# Mutations in a minibinder against an Acidobacteriota ABM domain-containing protein

The target was an ABM domain-containing protein from Acidobacteriota.

Target sequence: MFVALWEFEVKPGCEERFQKVHGPEGDWAKLFRSDANYQETRLLHDPEHPAMFLTLDFWASQQAYETFMTSHAAEYERLDAEGEKSTLRERKIGWFEQVDS

Starting binder sequence: MSLVELDRILLSPGDNFGYSREWLIVHIRQRIRELERQIRKQEAGGASSPRARDHIAMMRRRIARLKARLAELEA

Predicted starting complex, target first:
Amino acid sequence: MFVALWEFEVKPGCEERFQKVHGPEGDWAKLFRSDANYQETRLLHDPEHPAMFLTLDFWASQQAYETFMTSHAAEYERLDAEGEKSTLRERKIGWFEQVDS
Amino acid sequence: MSLVELDRILLSPGDNFGYSREWLIVHIRQRIRELERQIRKQEAGGASSPRARDHIAMMRRRIARLKARLAELEA
């Protein structure tokens, strides 16, 4: 299991708009569902920092994730531009692999 | 054929999936040109967001893998 983590500082009052793009039922997740290697998106909020959110995008592998993103460049560009309307900052936390037991 | 499926075919070392060597070379070169055009488009549009930069980095890594495959096929 591969996970891409992003941190966002959301503009005051834009939380609903942000979730419509980045939430588990949002525009990114809807695009990703066209690929069988996509698993889910989780949206986390930091209760001590009200503007701070994390997205976790779960995929079968890094290769599947990169192949999808480089094969959907126009949609990637459009969704990034739409998401920027609701955020003050975006930061890639990183790419992670689930440790299996 | 989707671009996802095409990239899988082009990037699988040692497996041509029944396609000729010439077919692979032509399509790898075409795919590299398409990715390079997308990078230029995004850079010309001011690609300053962290997501835009990450996407360009993904495309550059993809180009590098395609070039390595191309060199293998042309050896």
């Amino acid at each position: 299991m591969f996970v891409a983590l992003w941190e966002f500082e959301v503009k005051p009052g834009c939380e609903e708009r942000f979730q419509k793009v980045h939430g588990p039922e949002g525009d990114w997740a809807k695009l990703f569902r066209s690929d069988a290697n996509y698993q889910e998106t989780r949206l986390l909020h930091d209760p001590e920092h009200p503007a701070m959110f994390l997205t976790l995008d779960f995929w079968a592998s890094q290769q599947a994730y990169e192949t999808f993103m480089t094969s959907h460049a126009a949609e990637y560009e459009r969704l990034d531009a739409e998401g920027e309307k609701s955020t003050l900052r975006e930061r890639k936390i990183g790419w992670f692999e689930q440790v299996d037991s | 054929m989707s671009l996802v499926e095409l990239d899988r075919i082009l990037l699988s070392p040692g497996d041509n999936f029944g396609y000729s060597r010439e077919w692979l070379i032509v399509h790898i070169r075409q795919r590299i040109r398409e990715l390079e055009r997308q990078i230029r488009k995004q850079e010309a549009g001011g690609a300053s967001s962290p997501r835009a930069r990450d996407h360009i980095a993904m495309m550059r890594r993809r180009i590098a893998r395609l070039k390595a495959r191309l060199a293998e096929l042309e050896a």

All structures and outcomes here were computed, and none was measured in an experiment.

## Step 1: Q42K and R51K

Versus the starting design, the Q42K/R51K variant was predicted to be the stronger binder. In the binder's third helix, R51 had rested against target W6, W28, Y76 and D80, with a backbone hydrogen bond to Y76. K51 exchanged W28 for F8 and kept the rest, so the slimmer lysine may have suited this aromatic pocket with its acidic edge. K42, in the second helix, only grazed the target, as the glutamine had. Neither mutation could be credited alone, and both were carried forward as the new parent.

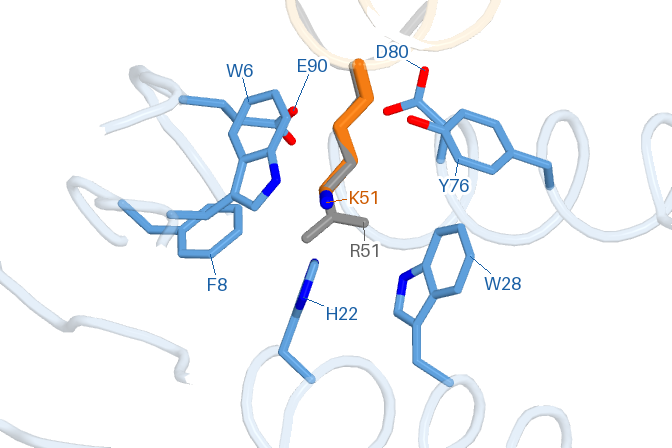
R51K among target W6, F8, W28, Y76 and D80, with the old side chain gray, the new one orange and the target's residues blue. The close-ups each come from a single predicted structure, whose polar contacts are dashed; the discussion ignores those that don't recur across predictions.

## Step 2: Q38R, K41R and R62F

In the Q38R/K41R/R62F variant, the modelled bond with the target was stronger than in the parent. In the second helix, R38 kept the glutamine's contact with target A73 and added a salt bridge to E77, while R41 stayed clear of the target. In the third, F62 gave up the arginine's hydrogen bond to target T67 but lay across both T67 and T70, whose methyl groups can suit an aromatic ring. Binder L35 also reached target T70, and binder D7 hydrogen-bonded to target S71. The added charge pairing and nonpolar contact may both have helped. This variant became the parent.

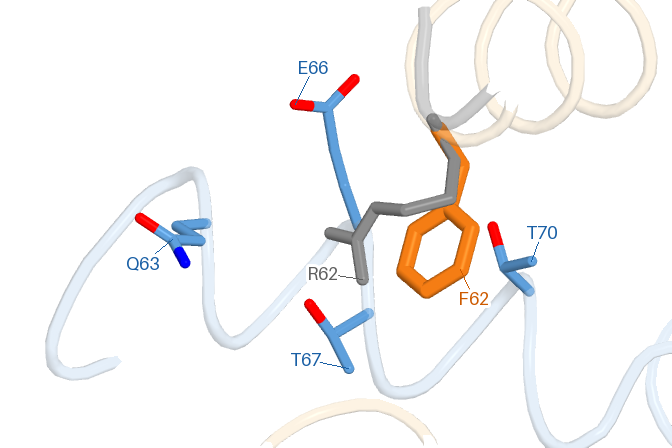
R62F beside target E66, T67 and T70.

## Step 3: R8L, K42R and R61L

Together, R8L, K42R and R61L weakened the predicted affinity for the target. L8, in the first helix, touched target T67 but could not replace the arginine's salt bridge to target D35. L61, in the third, lost both a salt bridge to target E66 and contact with W95. R42 paired with target E77 as the lysine now did in the parent, leaving the lost charges as the likelier cause. The parent was kept.

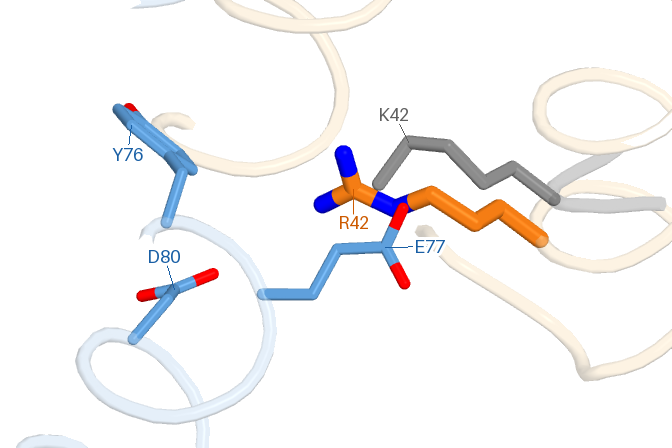
K42R near target Y76, E77 and D80.

## Step 4: L3Q and H27N

Relative to the parent, L3Q with H27N seemed to leave predicted complex formation unaffected. Near the start of the binder, Q3 lay against target S71 as the leucine had, suggesting that this small polar neighbor did not need a hydrophobic partner. Binder position 27 was away from the interface with either residue. Neither mutation was adopted.

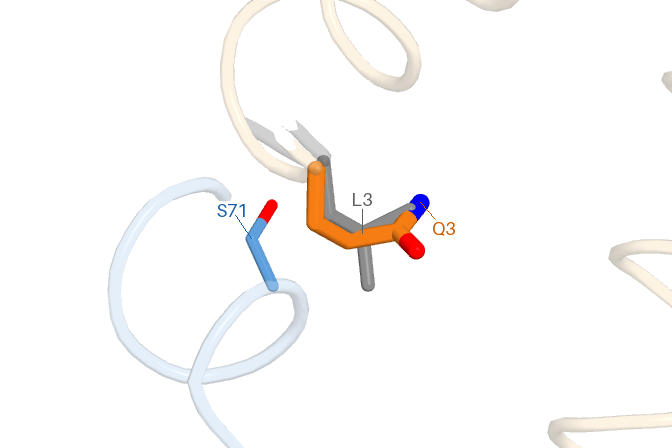
L3Q next to target S71.

## Step 5: M59A and R61Q

With M59A and R61Q, the binder was expected to bind much less strongly. The uncharged Q61 lost the salt bridge to target E66 and the contact with W95, echoing step 3. Binder M59 had only brushed target T70 and A73, but in this variant binder R31 also lost its hydrogen bond to the T70 backbone. Either mutation could have contributed, and both were dropped.

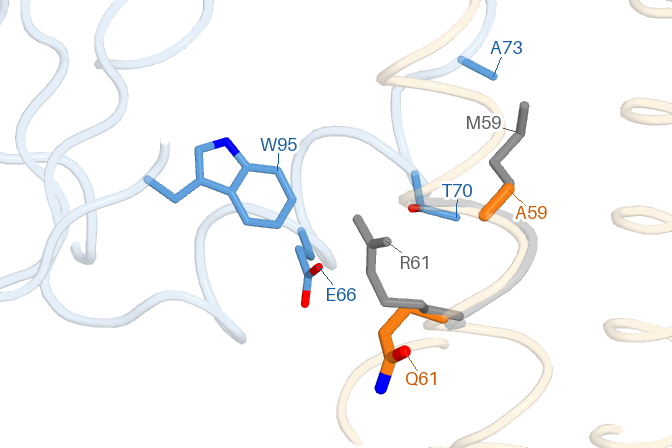
R61Q and M59A with target E66, T70, A73 and W95.

## Step 6: K42R, S49M and R61N

Versus the parent, the K42R/S49M/R61N variant was predicted to be a far weaker binder. N61, short and neutral, reached neither target E66 nor W95. In the loop before the binder's third helix, M49 replaced the serine's hydrogen bond to target D80 with contacts to E84 and E90, probably poor partners for a nonpolar side chain. R42 added a salt bridge to target D80, but binder R8 and R65 lost theirs. The parent stayed.

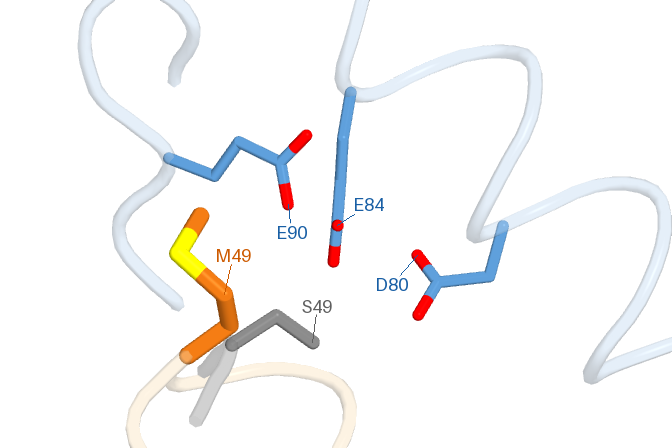
S49M near target D80, E84 and E90.

## Step 7: K51A, A52F and D54L

In the K51A/A52F/D54L variant, the computed bond with the target was far weaker than in the parent. The complex could not be placed reliably, so the new contacts were unknown. In the parent, K51 had occupied the target's aromatic pocket, A52 had sat just by target D80, and D54 had met target W6 and paired with K92. Emptying the pocket, adding bulk beside it and removing a charge were all plausible causes. None was carried forward.

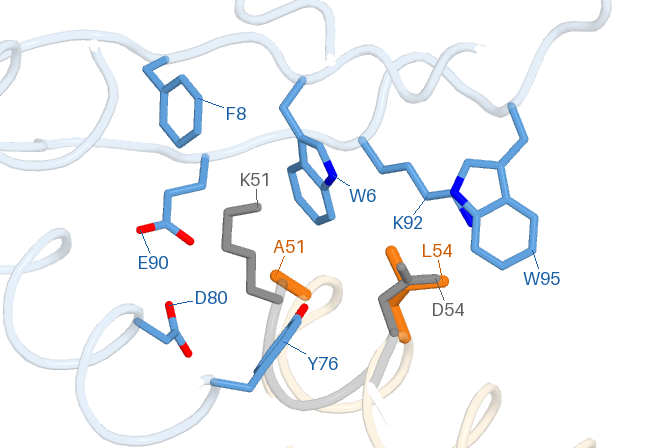
K51A and D54L, with the variant laid onto the parent's pose, near target W6, F8, Y76, D80 and K92.

## Step 8: L3Q, W23F and K42R

L3Q, W23F and K42R left the predicted affinity about as it was. Q3 again touched target S71, binder position 23 remained off the interface, and R42 preserved the salt bridge to target E77. Either basic residue therefore appeared to serve at 42, which pointed to the other mutations in steps 3 and 6. Binder R65 lost its salt bridge to target E66 at no evident cost. The parent was retained.

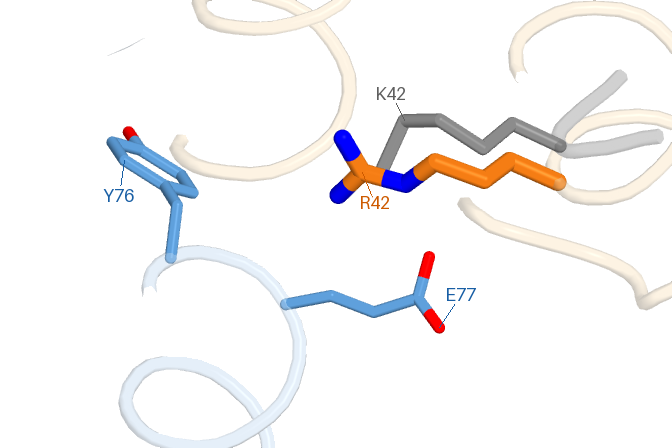
K42R beside target Y76 and E77.

## Step 9: R31T and M59Q

Relative to the parent, R31T with M59Q seemed to strongly disfavor the modelled complex. From the second helix, R31 had reached the backbone of target T70 with a hydrogen bond; the much shorter threonine did not reach the target. Q59 skirted target T70 and A73 as the methionine had, though with a polar tip. The binder's first helix also changed partners, with D7 moving from target S71 to Q63 and T67, and R8 losing target D35. The cost may have reflected this wider rearrangement, and the variant was discarded.

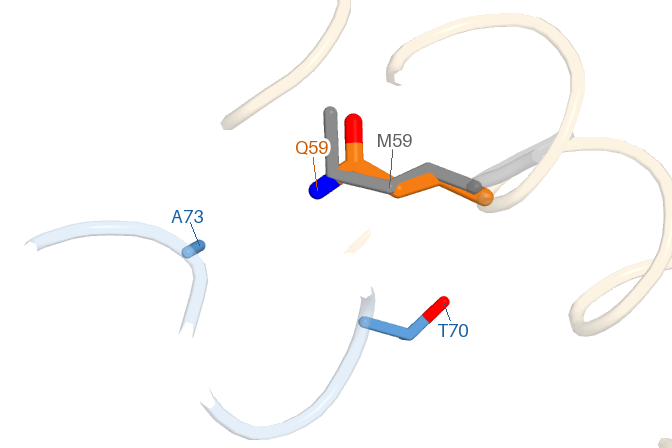
M59Q near target T70 and A73.

## Step 10: L3Q, R38M and F62W

With L3Q, R38M and F62W, the binder was expected to bind much less strongly. M38 still touched target A73 but had no charge to pair with E77. W62 covered target T67 and T70 and extended to E66, while binder R65 lost its salt bridge there. Since L3Q had been tolerated before, the missing charge at 38 or the bulkier ring at 62 was the likelier cause. The parent was unchanged.

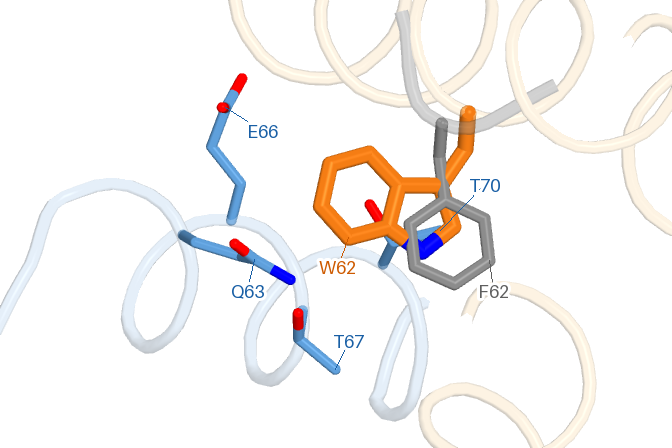
F62W against target E66, T67 and T70.

## Step 11: K51V and M59T

Versus the parent, the K51V/M59T variant was predicted to be a far weaker binder. V51 kept the backbone hydrogen bond to target Y76 and contacts with W6, Y76 and D80, but touched E90 in place of F8. A short, neutral side chain probably filled the pocket less well and offered nothing to its acidic edge. T59 only grazed target T70, and binder R31 again lost its hydrogen bond, so position 59 may have shared the blame. Both mutations were dropped.

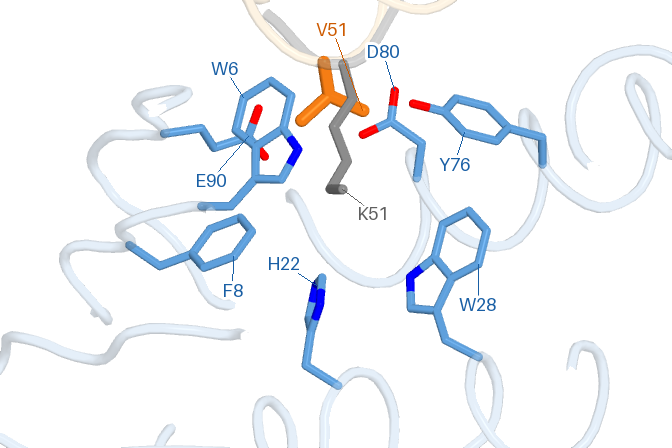
K51V among target W6, F8, Y76, D80 and E90.

## Step 12: L11A and D54S

In the L11A/D54S variant, the modelled bond with the target was about as strong as in the parent. A11 lost the leucine's marginal contact with target Q63 and T67. S54 stayed against target W6 without the salt bridge to K92. Binder R31 lost its hydrogen bond and R65 its salt bridge, while binder M58 gained contact with target Y76 and M59 with T70. Those polar links thus seemed dispensable here, perhaps offset by the closer packing. The parent was kept.

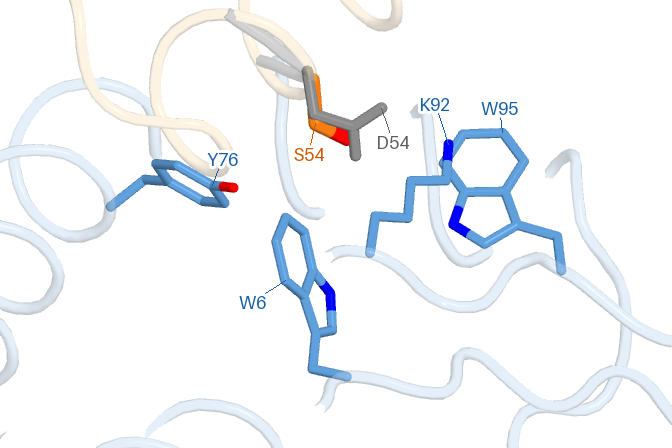
D54S near target W6 and K92.

## Step 13: P50Y and M58T

P50Y and M58T sharply weakened the predicted affinity. Midway along the third helix, M58 had nestled among target Y65, E66, M69 and W95. The shorter T58 lost both aromatic partners, probably leaving this largely hydrophobic site underfilled. At the start of that helix, Y50 kept target W6 but exchanged the proline's contact with E90 for R91 and K92. Binder K51 also lost target F8 and its hydrogen bond to Y76. With both sites disturbed, the cause could not be assigned, and neither mutation was kept.

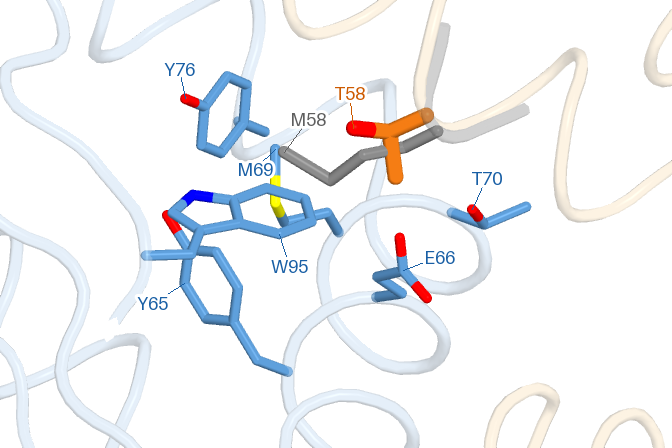
M58T with target Y65, E66, M69 and W95.

## Step 14: L3V and F62L

Relative to the parent, L3V with F62L seemed to strongly disfavor the modelled complex. V3 maintained the contact with target S71. L62 touched target T70 but no longer T67, and binder L35 lost T70. Leucine may have covered the threonine patch less well than the flat phenylalanine ring, although L3V was not tested separately. The parent stayed.

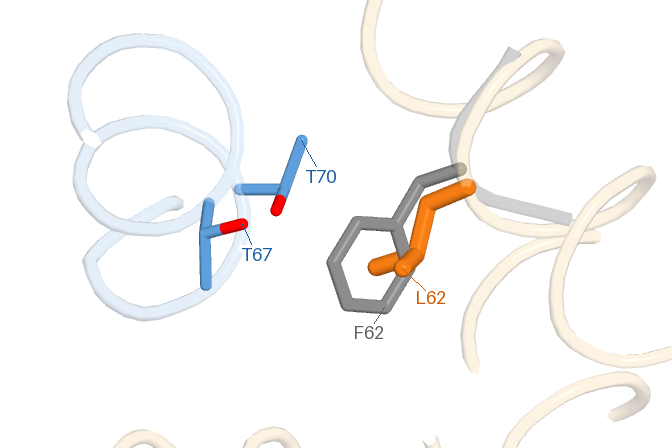
F62L beside target T67 and T70.

## Step 15: R38A and P50M

With R38A and P50M, the binder was expected to bind less strongly. A38 lost both the contact with target A73 and the salt bridge to E77. M50 kept target W6 and E90 and added a backbone hydrogen bond to E90, so the loss at 38 was the more visible explanation. Proline often suits the first turn of a helix, however, and replacing it may have had its own cost. The variant was set aside.

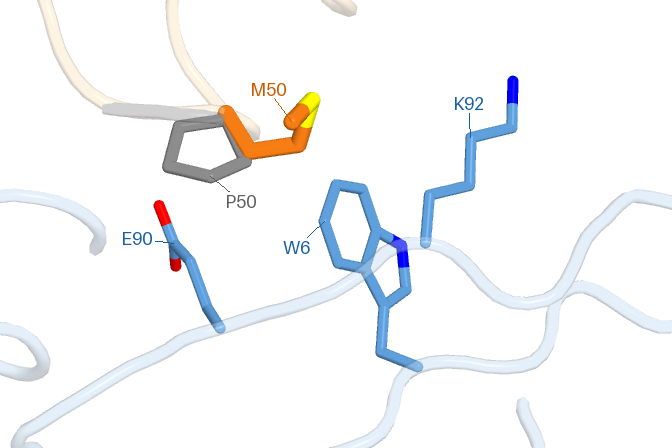
P50M near target W6, E90 and K92.

## Step 16: R38L and P50R

Versus the parent, the R38L/P50R variant was predicted to be the weaker binder. L38 only brushed target A73, and binder K42 also let go of target E77, leaving that glutamate without either basic partner. R50 touched target W6 and E90 as the proline had, without forming a salt bridge. As in steps 10 and 15, the result was consistent with a preference for positive charge at 38. The parent was retained.

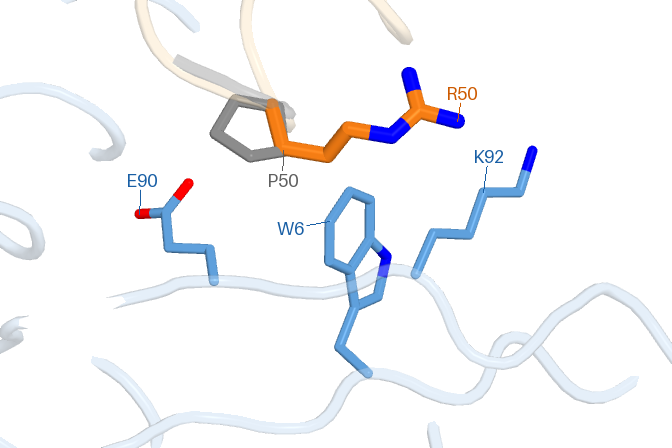
P50R near target W6, E90 and K92.

## Step 17: R41E, M59I and F62L

In the R41E/M59I/F62L variant, the computed bond with the target was weaker than in the parent. I59 settled against target T70, and this time L62 touched both T67 and T70, so a lost T67 contact could not explain every F62L result. E41 made no contact, though it put negative charge near the binder residues that paired with target E77. Binder R31 and R65 lost their polar links, as they had harmlessly in step 12. The contacts gave no clear explanation, and the mutations were dropped.

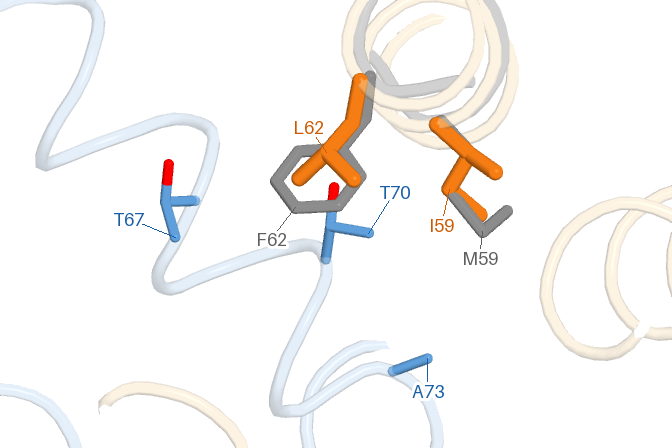
F62L and M59I with target T67, T70 and A73.

## Step 18: L35I, S49M and R61L

L35I, S49M and R61L greatly weakened the predicted affinity. Binder I35 touched target E77 where the leucine had touched T70, and L61 left target E66 and W95 to graze T70, suggesting that the binder had shifted. M49 lost the serine's hydrogen bond to target D80 and found no lasting partner. Removing the polar anchors at 49 and 61 may have allowed the shift, with a possible contribution from L35I. The parent was unchanged.

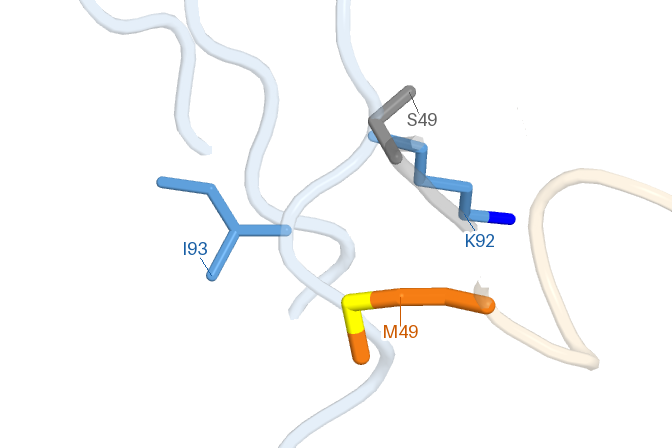
S49M, with the parent laid onto the new pose, near target K92 and I93.

## Step 19: L11I, L35Y and R41M

Relative to the parent, L11I, L35Y and R41M seemed to disfavor the modelled complex. I11 made firmer contact with target Q63, binder Y35 kept target T70, and M41 stayed off the interface. Binder L3 lost target S71, and R31 lost its hydrogen bond to the T70 backbone. The larger tyrosine may have crowded that area, but the contacts did not settle the cause. The variant was not adopted.

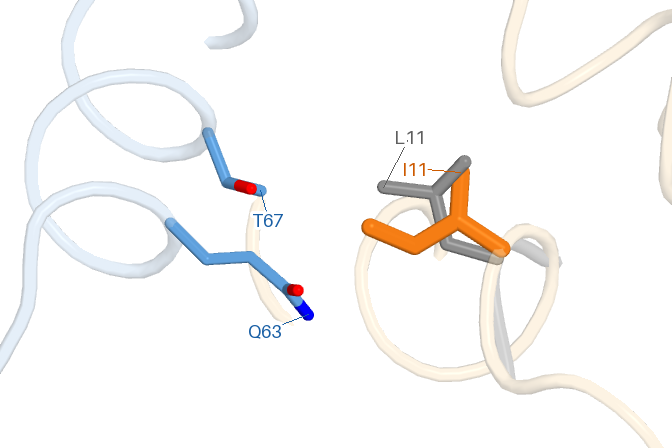
L11I beside target Q63 and T67.

## The best design and what the predictions favored

The best design was the parent from step 2, carrying Q38R, K41R, Q42K, R51K and R62F. Its interface was modelled with confidence, and it was predicted to bind far better than the starting design.

Final binder sequence: MSLVELDRILLSPGDNFGYSREWLIVHIRQRIRELERRIRRKEAGGASSPKARDHIAMMRRFIARLKARLAELEA

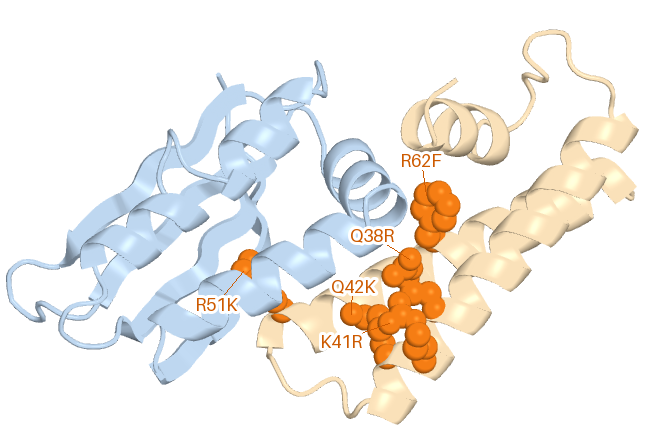
The whole final complex, with the target pale blue, the binder pale orange and the side chains that differ from the start as orange spheres.

Most of the interface lay along the binder's third helix. The predictions favored lysine at 51 in the pocket of target W6, F8, Y76 and D80, a long hydrophobic side chain at 58 against target Y65, M69 and W95, and phenylalanine at 62 over target T67 and T70. Binder H55, against target M69, A73 and Y76, was never varied. Around this core they favored positive charge: arginine at 61 for target E66, arginine at 38 and lysine or arginine at 42 for E77, and possibly arginine at 8 for D35.

Because mutations always came in groups, these preferences were inferences. Binder positions 3, 11, 23, 27 and 54 each tolerated a substitution, whereas every variant that replaced binder R31, L35, S49, P50 or M59 fared worse. The predictions argued most against removing the charge at 38 or 61, shortening the side chain at 51 or 58, and exchanging the phenylalanine at 62 for leucine or tryptophan.